Designing an antibody Fv against a RelE/StbE family toxin

The starting design is an antibody Fv modelled against a bacterial mRNA interferase toxin of the RelE/StbE family, from a type II toxin-antitoxin system. It sits across a helix and neighbouring strands of the target. Structures and binding effects alike are computed here, and would need confirming by experiment.

Target sequence: MEMLQLIDRKAQDILADPYRFKPLRKPLQNKRRVHVGGSFVLIYEINEKEKIVTLVDFDHHDNIYQI

Starting design: VH: QVQLQESGPGLVKPSETLSLTCTVSGGSIRGGFNVRGWIRQPPGKGLEWIGSIYLSGSTHYNPSLKSRVTISVDTSKNQFSLKMNSMTAADTAVYYCARNTFFMILGGLFGYSTVFDYWGQGTLVTVSS VL: QSALTQPPSVSGAPGQRVAISCTGSSANIKGEGVIHWYQQLPRTAPKLLIYGNSTRASGVPDRFSGSQSGTSASLVITGLQPEDEADYFCQSFDQSTYLTVFGTGTKVTVL

Here is the predicted structure of the unmutated complex.
């Protein structure tokens, strides 16, 4: 419940502007990161051809590694 | 790449508890956004979602099974597990573990949806006296 | 009690077109009407085929296509091949309850 609620709120921000949040460093610049709830990071990926955003990773910032 | 494998007994007596484990390899169970799920398929029948466990530890279960199902995660062993109490012959099925991926469709006003993008090979569980 | 109803079977000759419907209540497919499709070859685990109504998973041939309208979704196979003989399942997710529902399943037979 709590995790999904945080993700749901942030997903609305991403849907409104998928390019709003910072891309990862090369060679992972096709992925973007956004902080959620202060301590967590959501990683997502935009596929413009298919018109989708995939939510690829979500964890505490201490546990997130480059994908 | 991420791989999932089910393990546990293939035979369970009526009224006993089924205990299955899914081991994740090729990546960490903590390293994914993806939710972990259990699905079953009685022989010759369709797929039935049993339940899912989220990164936070939150669980959601099929309402028809909720009273007898517990899903848990052990990040130190890179595993998640299914317990199902009070097994009957109707519970004979192939049991799959799976990983979800979440996504949104651009240009819509929709929230998100989820799919099972990685599946284990499945393990047959027979409930027989 | 939400359910996704599929025809039990469809059949076609090689090269023909077959279509599989997936029909739910307005609660299952309304507004958020996002349907996913899985292919299950004999004695194997299901494999994701189409997600987000119409997006093909990696490696899926373009003879598979999906669409959604109202409370119904459709998977279409054109140029039917013998290897397409399998069971096909649709699936939905309800983000208000976090519940997952699979369709009743359709066996495709290649004649």
């Amino acid at each position: 419940m709590e995790m999904l609620q945080l993700i749901d709120r942030k997903a609305q921000d991403i849907l409104a502007d998928p390019y709003r949040f910072k891309p990862l460093r090369k060679p992972l610049q096709n992925k973007r990161r956004v902080h959620v709830g202060g301590s967590f990071v959501l990683i997502y990926e935009i596929n413009e051809k298919e018109k989708i955003v995939t939510l690829v990773d979500f964890d505490h910032h201490d546990n997130i590694y480059q994908i | 790449q991420v791989q999932l494998q089910e393990s546990g007994p293939g035979l369970v007596k009526p009224s006993e508890t089924l205990s299955l484990t899914c081991t994740v390899s090729g990546g960490s169970i903590r390293g994914g956004f993806n939710v972990r799920g259990w699905i079953r398929q009685p022989p010759g029948k369709g797929l039935e979602w049993i339940g899912s466990i989220y990164l936070s530890g939150s669980t959601h279960y099929n309402p028809s099974l909720k009273s007898r199902v517990t899903i848990s995660v052990d990040t130190s062993k890179n595993q998640f597990s299914l317990k199902m109490n009070s097994m009957t012959a109707a519970d004979t099925a192939v049991y799959y573990c799976a990983r979800n991926t979440f996504f949104m469709i651009l240009g819509g006003l929709f929230g998100y949806s989820t799919v099972f993008d990685y599946w284990g090979q499945g393990t047959l569980v027979t409930v027989s006296s | 009690q939400s359910a996704l109803t599929q025809p039990p079977s469809v059949s076609g000759a090689p090269g023909q077109r077959v279509a599989i419907s997936c029909t739910g209540s307005s609660a299952n497919i309304k507004g958020e009407g996002v349907i996913h499709w899985y292919q299950q070859l004999p004695r194997t685990a299901p494999k994701l085929l189409i997600y987000g109504n119409s997006t093909r998973a990696s490696g899926v041939p373009d003879r598979f296509s999906g669409s959604q309208s109202g409370t119904s979704a459709s998977l279409v196979i054109t140029g039917l091949q013998p290897e397409d003989e399998a069971d096909y399942f649709c699936q939905s997710f309800d983000q208000s309850t976090y519940l997952t529902v699979f369709g009743t399943g359709t066996k495709v037979t290649v004649l």

Numbering is sequential along each chain. In heavy CDR-H3, Phe102, Met104 and Leu106 form backbone hydrogen bonds with target Leu55, Val53 and Lys51, respectively. Heavy Phe33 lies on a largely hydrophobic patch, and heavy Arg30 forms a salt bridge with target Asp59. Light Tyr51, Thr55 and Tyr98 meet target Ile52, Glu50 and Met1.

Heavy Gly31 grazes target Asp57, while heavy Met104 nestles among target Ala11, Ile14, Leu15, Val53 and Leu55. Would heavy G31N+M104F tighten or loosen the predicted grip?

Result: Loosen it. The variant has no reliable pose. A rigid ring may fit poorly where flexible methionine lay, but either change could be responsible.

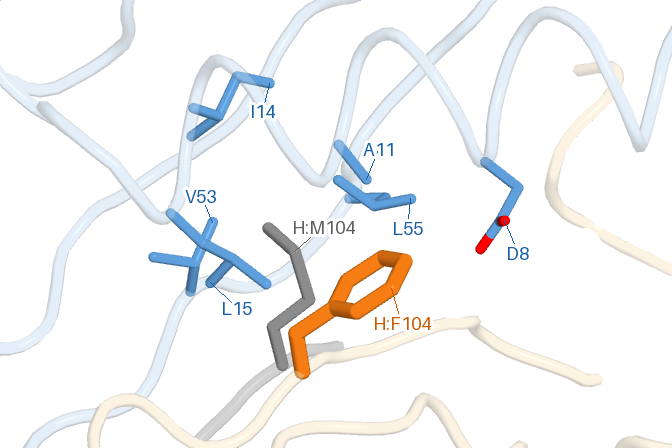
Heavy M104F, with the old side chain gray, the new one orange, and target Asp8, Ala11, Ile14, Leu15, Val53 and Leu55 blue. Dashes in these pictures mark polar contacts in a single prediction; only those that persist from model to model count as bonds in the text.

Heavy Leu106 rests against target Pro18, Lys51 and Val53. In predicted binding, is heavy L106D an improvement or a regression over the running best, still the starting design?

Result: A large regression, with no dependable placement on the target. Despite the nearby lysine, the site probably needs a nonpolar side chain, and burying a carboxylate is costly.

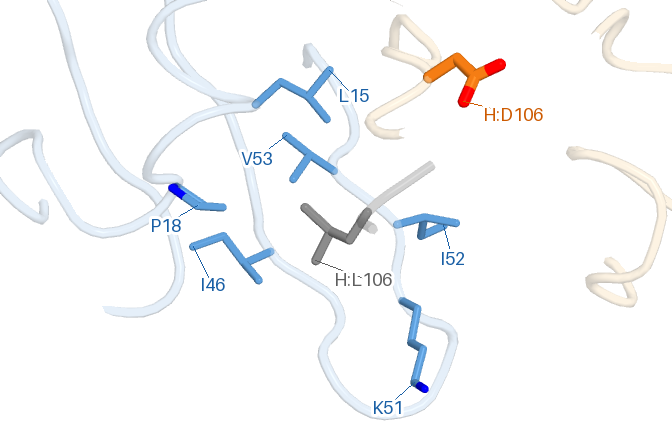
Heavy L106D laid onto the earlier design's pose, with target Leu15, Pro18, Ile46, Lys51, Ile52 and Val53.

Heavy Phe33, in CDR-H1, contacts target Ile7, Leu42, Leu55, Asp57 and Phe58. What is the expected binding outcome of heavy F33A relative to the running best?

Result: Likely impaired. The binding pose becomes uncertain. Alanine's methyl group presumably cannot fill the space the ring occupied between helix and strands.

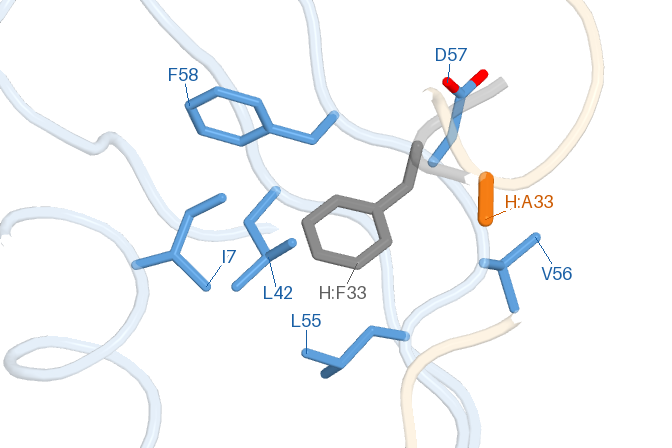
Heavy F33A with target Ile7, Leu42, Leu55, Val56, Asp57 and Phe58.

Heavy Met104 and Leu106 both lean on target Val53 and pair with the backbone of its strand. Would heavy M104L+L106P tighten or loosen the modelled grip?

Result: Loosen it greatly. No trustworthy pose emerges. Proline lacks an amide hydrogen and restricts the backbone, so it may disrupt the pairing, though the branched leucine could also contribute.

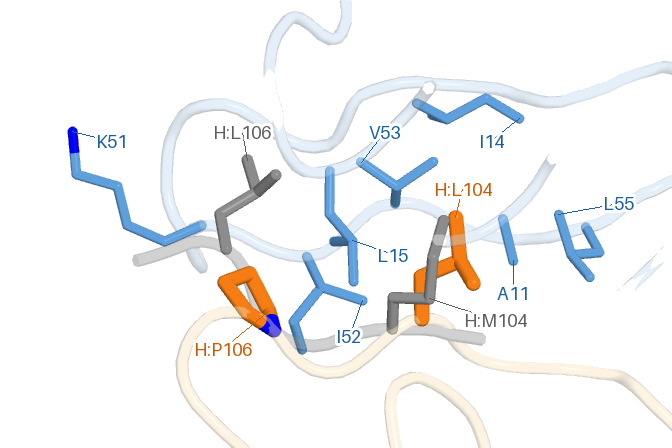
Heavy M104L+L106P with target Ala11, Ile14, Leu15, Lys51, Val53 and Leu55.

Heavy Ile105, in CDR-H3, only brushes target Leu15 and Lys51. Is heavy I105S a predicted improvement or regression in binding?

Result: A regression, without a reliable pose. Such faint contacts do not explain it; isoleucine may help hold the loop in an extended shape.

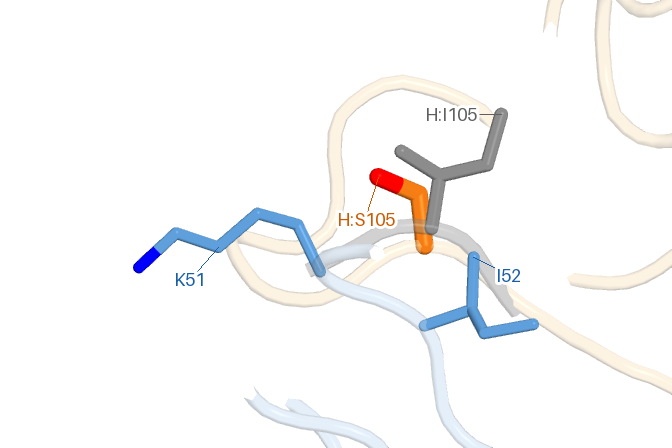
Heavy I105S with target Lys51 and Ile52.

Further along that loop, heavy Gly111 skims target Gln12. How is heavy G111D expected to affect binding?

Result: It is likely impaired, and the variant cannot be placed with confidence. The loop may need glycine's flexibility or small size. The starting design remains the running best.

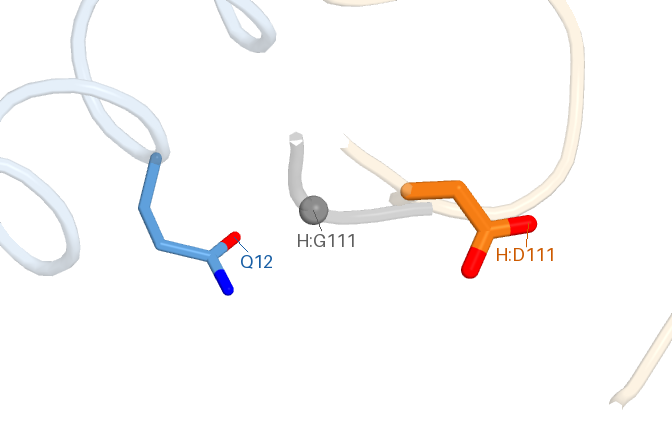
Heavy G111D with target Gln12.

Heavy Gly31 makes only marginal contact with target Asp57, as does heavy Phe103 with target Val53, Thr54 and Leu55. Would heavy G31R+F103I tighten or loosen the predicted grip?

Result: Tighten it, and both changes are carried forward. Heavy Arg31 forms a salt bridge with target Asp57 and a hydrogen bond to the backbone of target Asn63. Heavy Ile103 settles against target Ile52 and Thr54. Charge pairing and a strand-favoring branched side chain could both help, but their contributions are not separated.

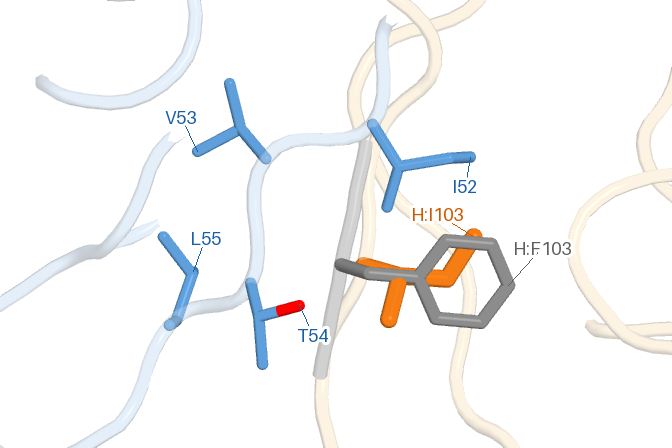
Heavy F103I with target Ile52, Val53, Thr54 and Leu55.

In the new running best, heavy Gly111 grazes target Leu15, and heavy Tyr112 lies against target Asp8 and Ala11. In computed binding, is heavy G111I+Y112F an improvement or a regression?

Result: A large regression. Heavy Ile111 still only grazes target Leu15, and heavy Phe112 scarcely reaches target Asp8. Heavy Phe110 instead gains contact with target Asp8, Ala11 and Gln12. This suggests an unfavorable loop rearrangement, perhaps from losing glycine, although neither change is tested alone.

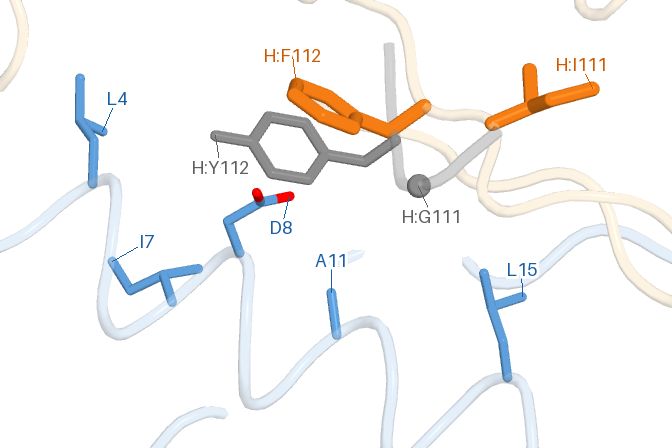
Heavy G111I+Y112F with target Leu4, Ile7, Asp8, Ala11 and Leu15.

Light Tyr98, in CDR-L3, rests on Leu4 of the target helix. What binding outcome is expected for light Y98N?

Result: Likely impaired relative to the running best. Asparagine still contacts target Leu4, but a small polar amide probably covers that nonpolar surface less well than a ring.

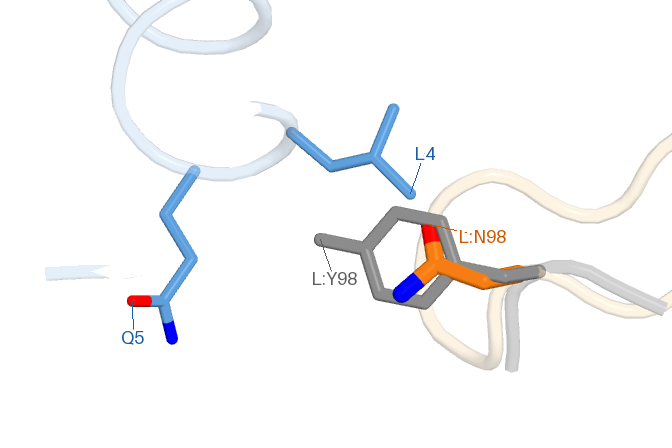
Light Y98N with target Leu4 and Gln5.

Heavy Arg31 engages target Asp57 and Asn63, while heavy Tyr54, in CDR-H2, leans on target Leu4. Would heavy R31Y+Y54Q tighten or loosen the modelled grip?

Result: Neither, likely, and the running best stands. Heavy Tyr31 finds no steady contact, heavy Gly32 loses its backbone hydrogen bond to target Asp57, and heavy Gln54 meets target Met3. The contacts do not readily explain the tie; the changes may offset each other, or the arginine may be dispensable.

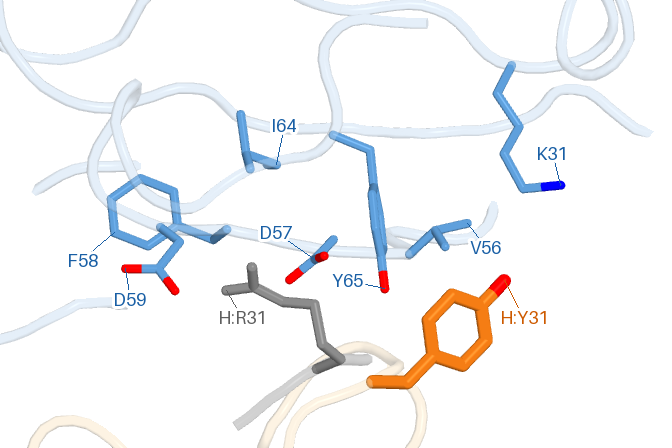
Heavy R31Y with target Lys31, Val56, Asp57, Phe58, Asp59, Ile64 and Tyr65.

Heavy Tyr54 therefore still lies against target Leu4. For predicted binding, is heavy Y54F an improvement or a regression?

Result: An improvement, and the change joins the running best. Phenylalanine keeps the contact with target Leu4, so no new partner accounts for the gain. Removing the hydroxyl may make the ring easier to bury against a hydrophobic surface.

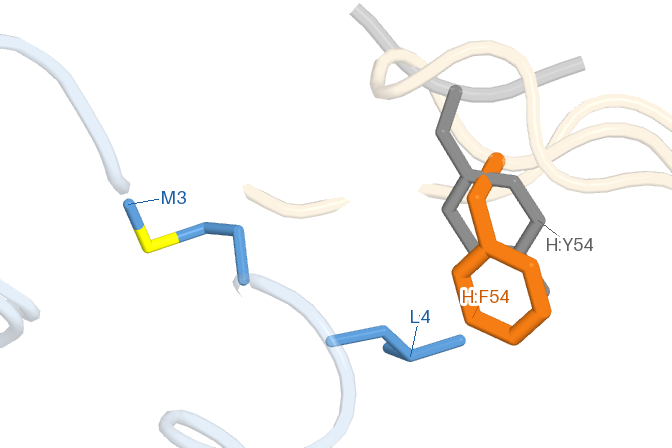
Heavy Y54F with target Met3 and Leu4.

Heavy Ile103 sits against Ile52 and Thr54 on the target strand. What is the expected effect of heavy I103Y on binding?

Result: Likely severely impaired, with no credible pose. Together with the original phenylalanine's marginal contacts, this suggests that a compact side chain fits here better than an aromatic one.

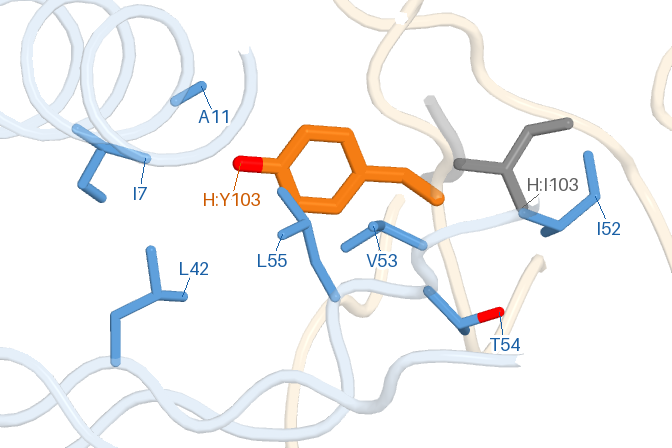
Heavy I103Y laid onto the earlier design's pose, with target Ile7, Ala11, Leu42 and Ile52 through Leu55.

Light Gly52, in CDR-L2, just reaches target Ile52. Would light G52L tighten or loosen the computed grip?

Result: Loosen it. Light Leu52, Tyr51 and Thr55 now gather against target Ile52, but heavy Ile103 loses that contact, and heavy Met104 trades target Ile14 for Leu55. The added bulk may push CDR-H3 out of its preferred seat, so a local gain can carry a cost elsewhere.

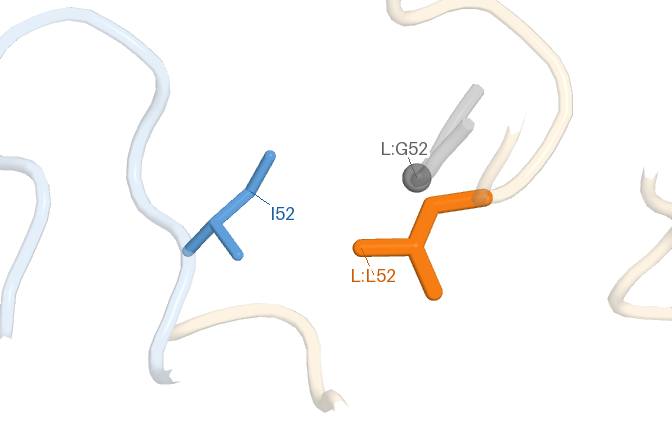
Light G52L with target Ile52.

Light Gln95, in CDR-L3, brushes target Asp8 and Gln12. In modelled binding, is light Q95V an improvement or a regression over the running best?

Result: A regression. Valine keeps only faint contact with target Asp8, and elsewhere heavy Arg31 loses the packing and salt bridge it has with target Asp59 in the running best. The effect may be indirect, through a shift in how the Fv sits.

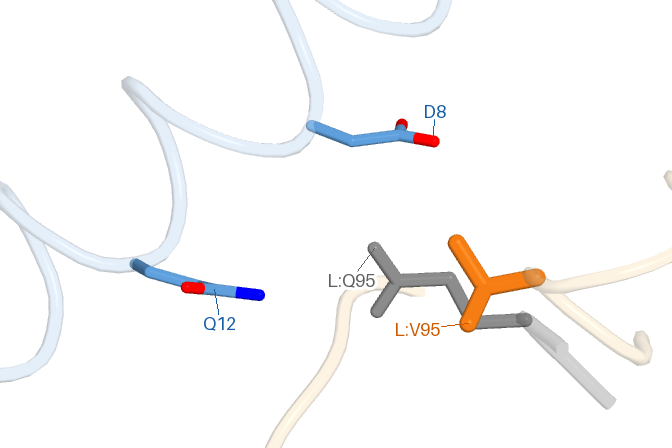
Light Q95V with target Asp8 and Gln12.

Heavy Tyr112 lies against target Asp8 and Ala11 and hydrogen-bonds to that aspartate. What binding outcome is expected for heavy Y112L?

Result: Likely improved, and the change is kept. Leucine retains contact with target Asp8 without the hydrogen bond. Heavy Asn34 gains a hydrogen bond to the backbone of target Phe58, and heavy Phe54 and His60 reach target Met3 and Met1, respectively. In exchange, heavy Arg31 and Phe33 lose packing against target Asp59 and Ile7, and heavy Gly32 loses its bond to target Asp57. The smaller side chain may let the whole interface settle more favorably.

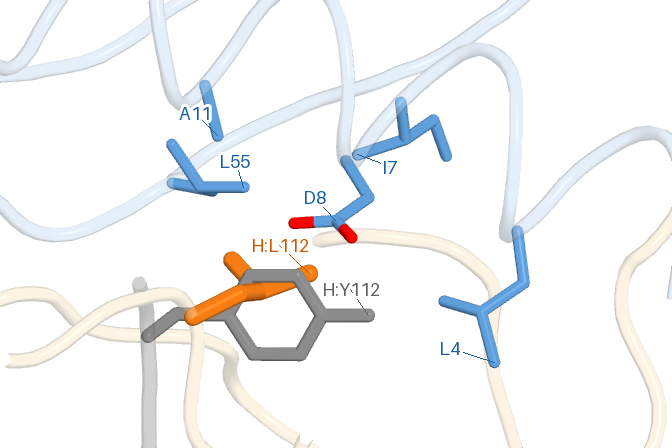
Heavy Y112L with target Leu4, Ile7, Asp8, Ala11 and Leu55.

Heavy Ser58, in CDR-H2, hydrogen-bonds to the backbone of target Met1, while light Leu99, in CDR-L3, has no lasting target contact. Would heavy S58D + light L99T tighten or loosen the predicted grip?

Result: Neither, likely, so these changes are not kept. Heavy Asp58 bonds to the backbone of target Met1, Glu2 and Met3 and rests against both methionines, while light Thr99 remains unengaged. Heavy Arg31 loses its salt bridges with target Asp57 and Asp59, which may cancel the gain.

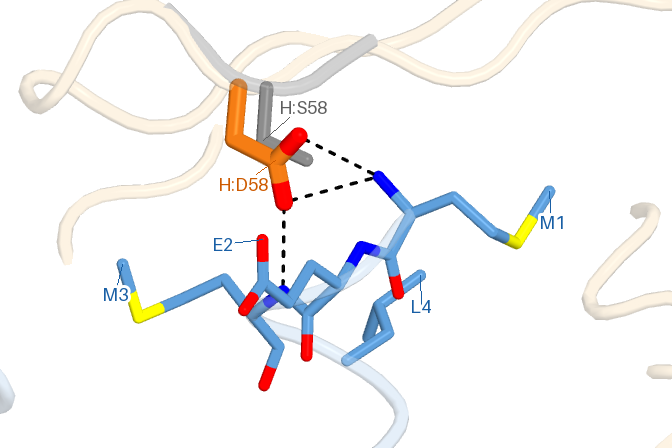
Heavy S58D with target Met1, Glu2, Met3 and Leu4.

The overall best design carries heavy G31R+Y54F+F103I+Y112L and an unchanged light chain. It is predicted to bind far better than the start, with a confidently modelled interface.

Final design: VH: QVQLQESGPGLVKPSETLSLTCTVSGGSIRRGFNVRGWIRQPPGKGLEWIGSIFLSGSTHYNPSLKSRVTISVDTSKNQFSLKMNSMTAADTAVYYCARNTFIMILGGLFGLSTVFDYWGQGTLVTVSS VL: QSALTQPPSVSGAPGQRVAISCTGSSANIKGEGVIHWYQQLPRTAPKLLIYGNSTRASGVPDRFSGSQSGTSASLVITGLQPEDEADYFCQSFDQSTYLTVFGTGTKVTVL

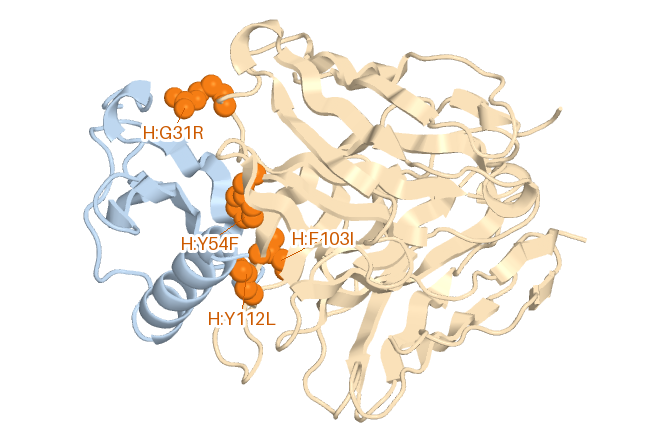
The whole final complex, with the target pale blue, the binder pale orange and the side chains that differ from the start as orange spheres.

Against this target, the predictions favor a CDR-H3 that pairs its backbone with the target strand through heavy Phe102, Met104 and Leu106 while covering the adjoining hydrophobic surface. They favor flexible methionine at heavy 104, nonpolar leucine at heavy 106, and aliphatic side chains over the aromatics tried at heavy 103 and over tyrosine at heavy 112. Rings suit other sites: phenylalanine at heavy 33 and 54, and tyrosine at light 98. Heavy Arg30 and Arg31 complement the acidic patch at target Asp57 and Asp59, although variants lacking the Arg31 salt bridges can perform on par.

The predictions argue against negative charge at heavy 106, shrinking heavy Phe33 or light Tyr98, and adding bulk at light Gly52. Proline at heavy 106 and replacements for heavy Met104 also look risky, though they appear only alongside other changes. Heavy Ile105, heavy Gly111 and light Gln95 are best retained despite their slight contacts, possibly because they shape and position the loops that carry the interface.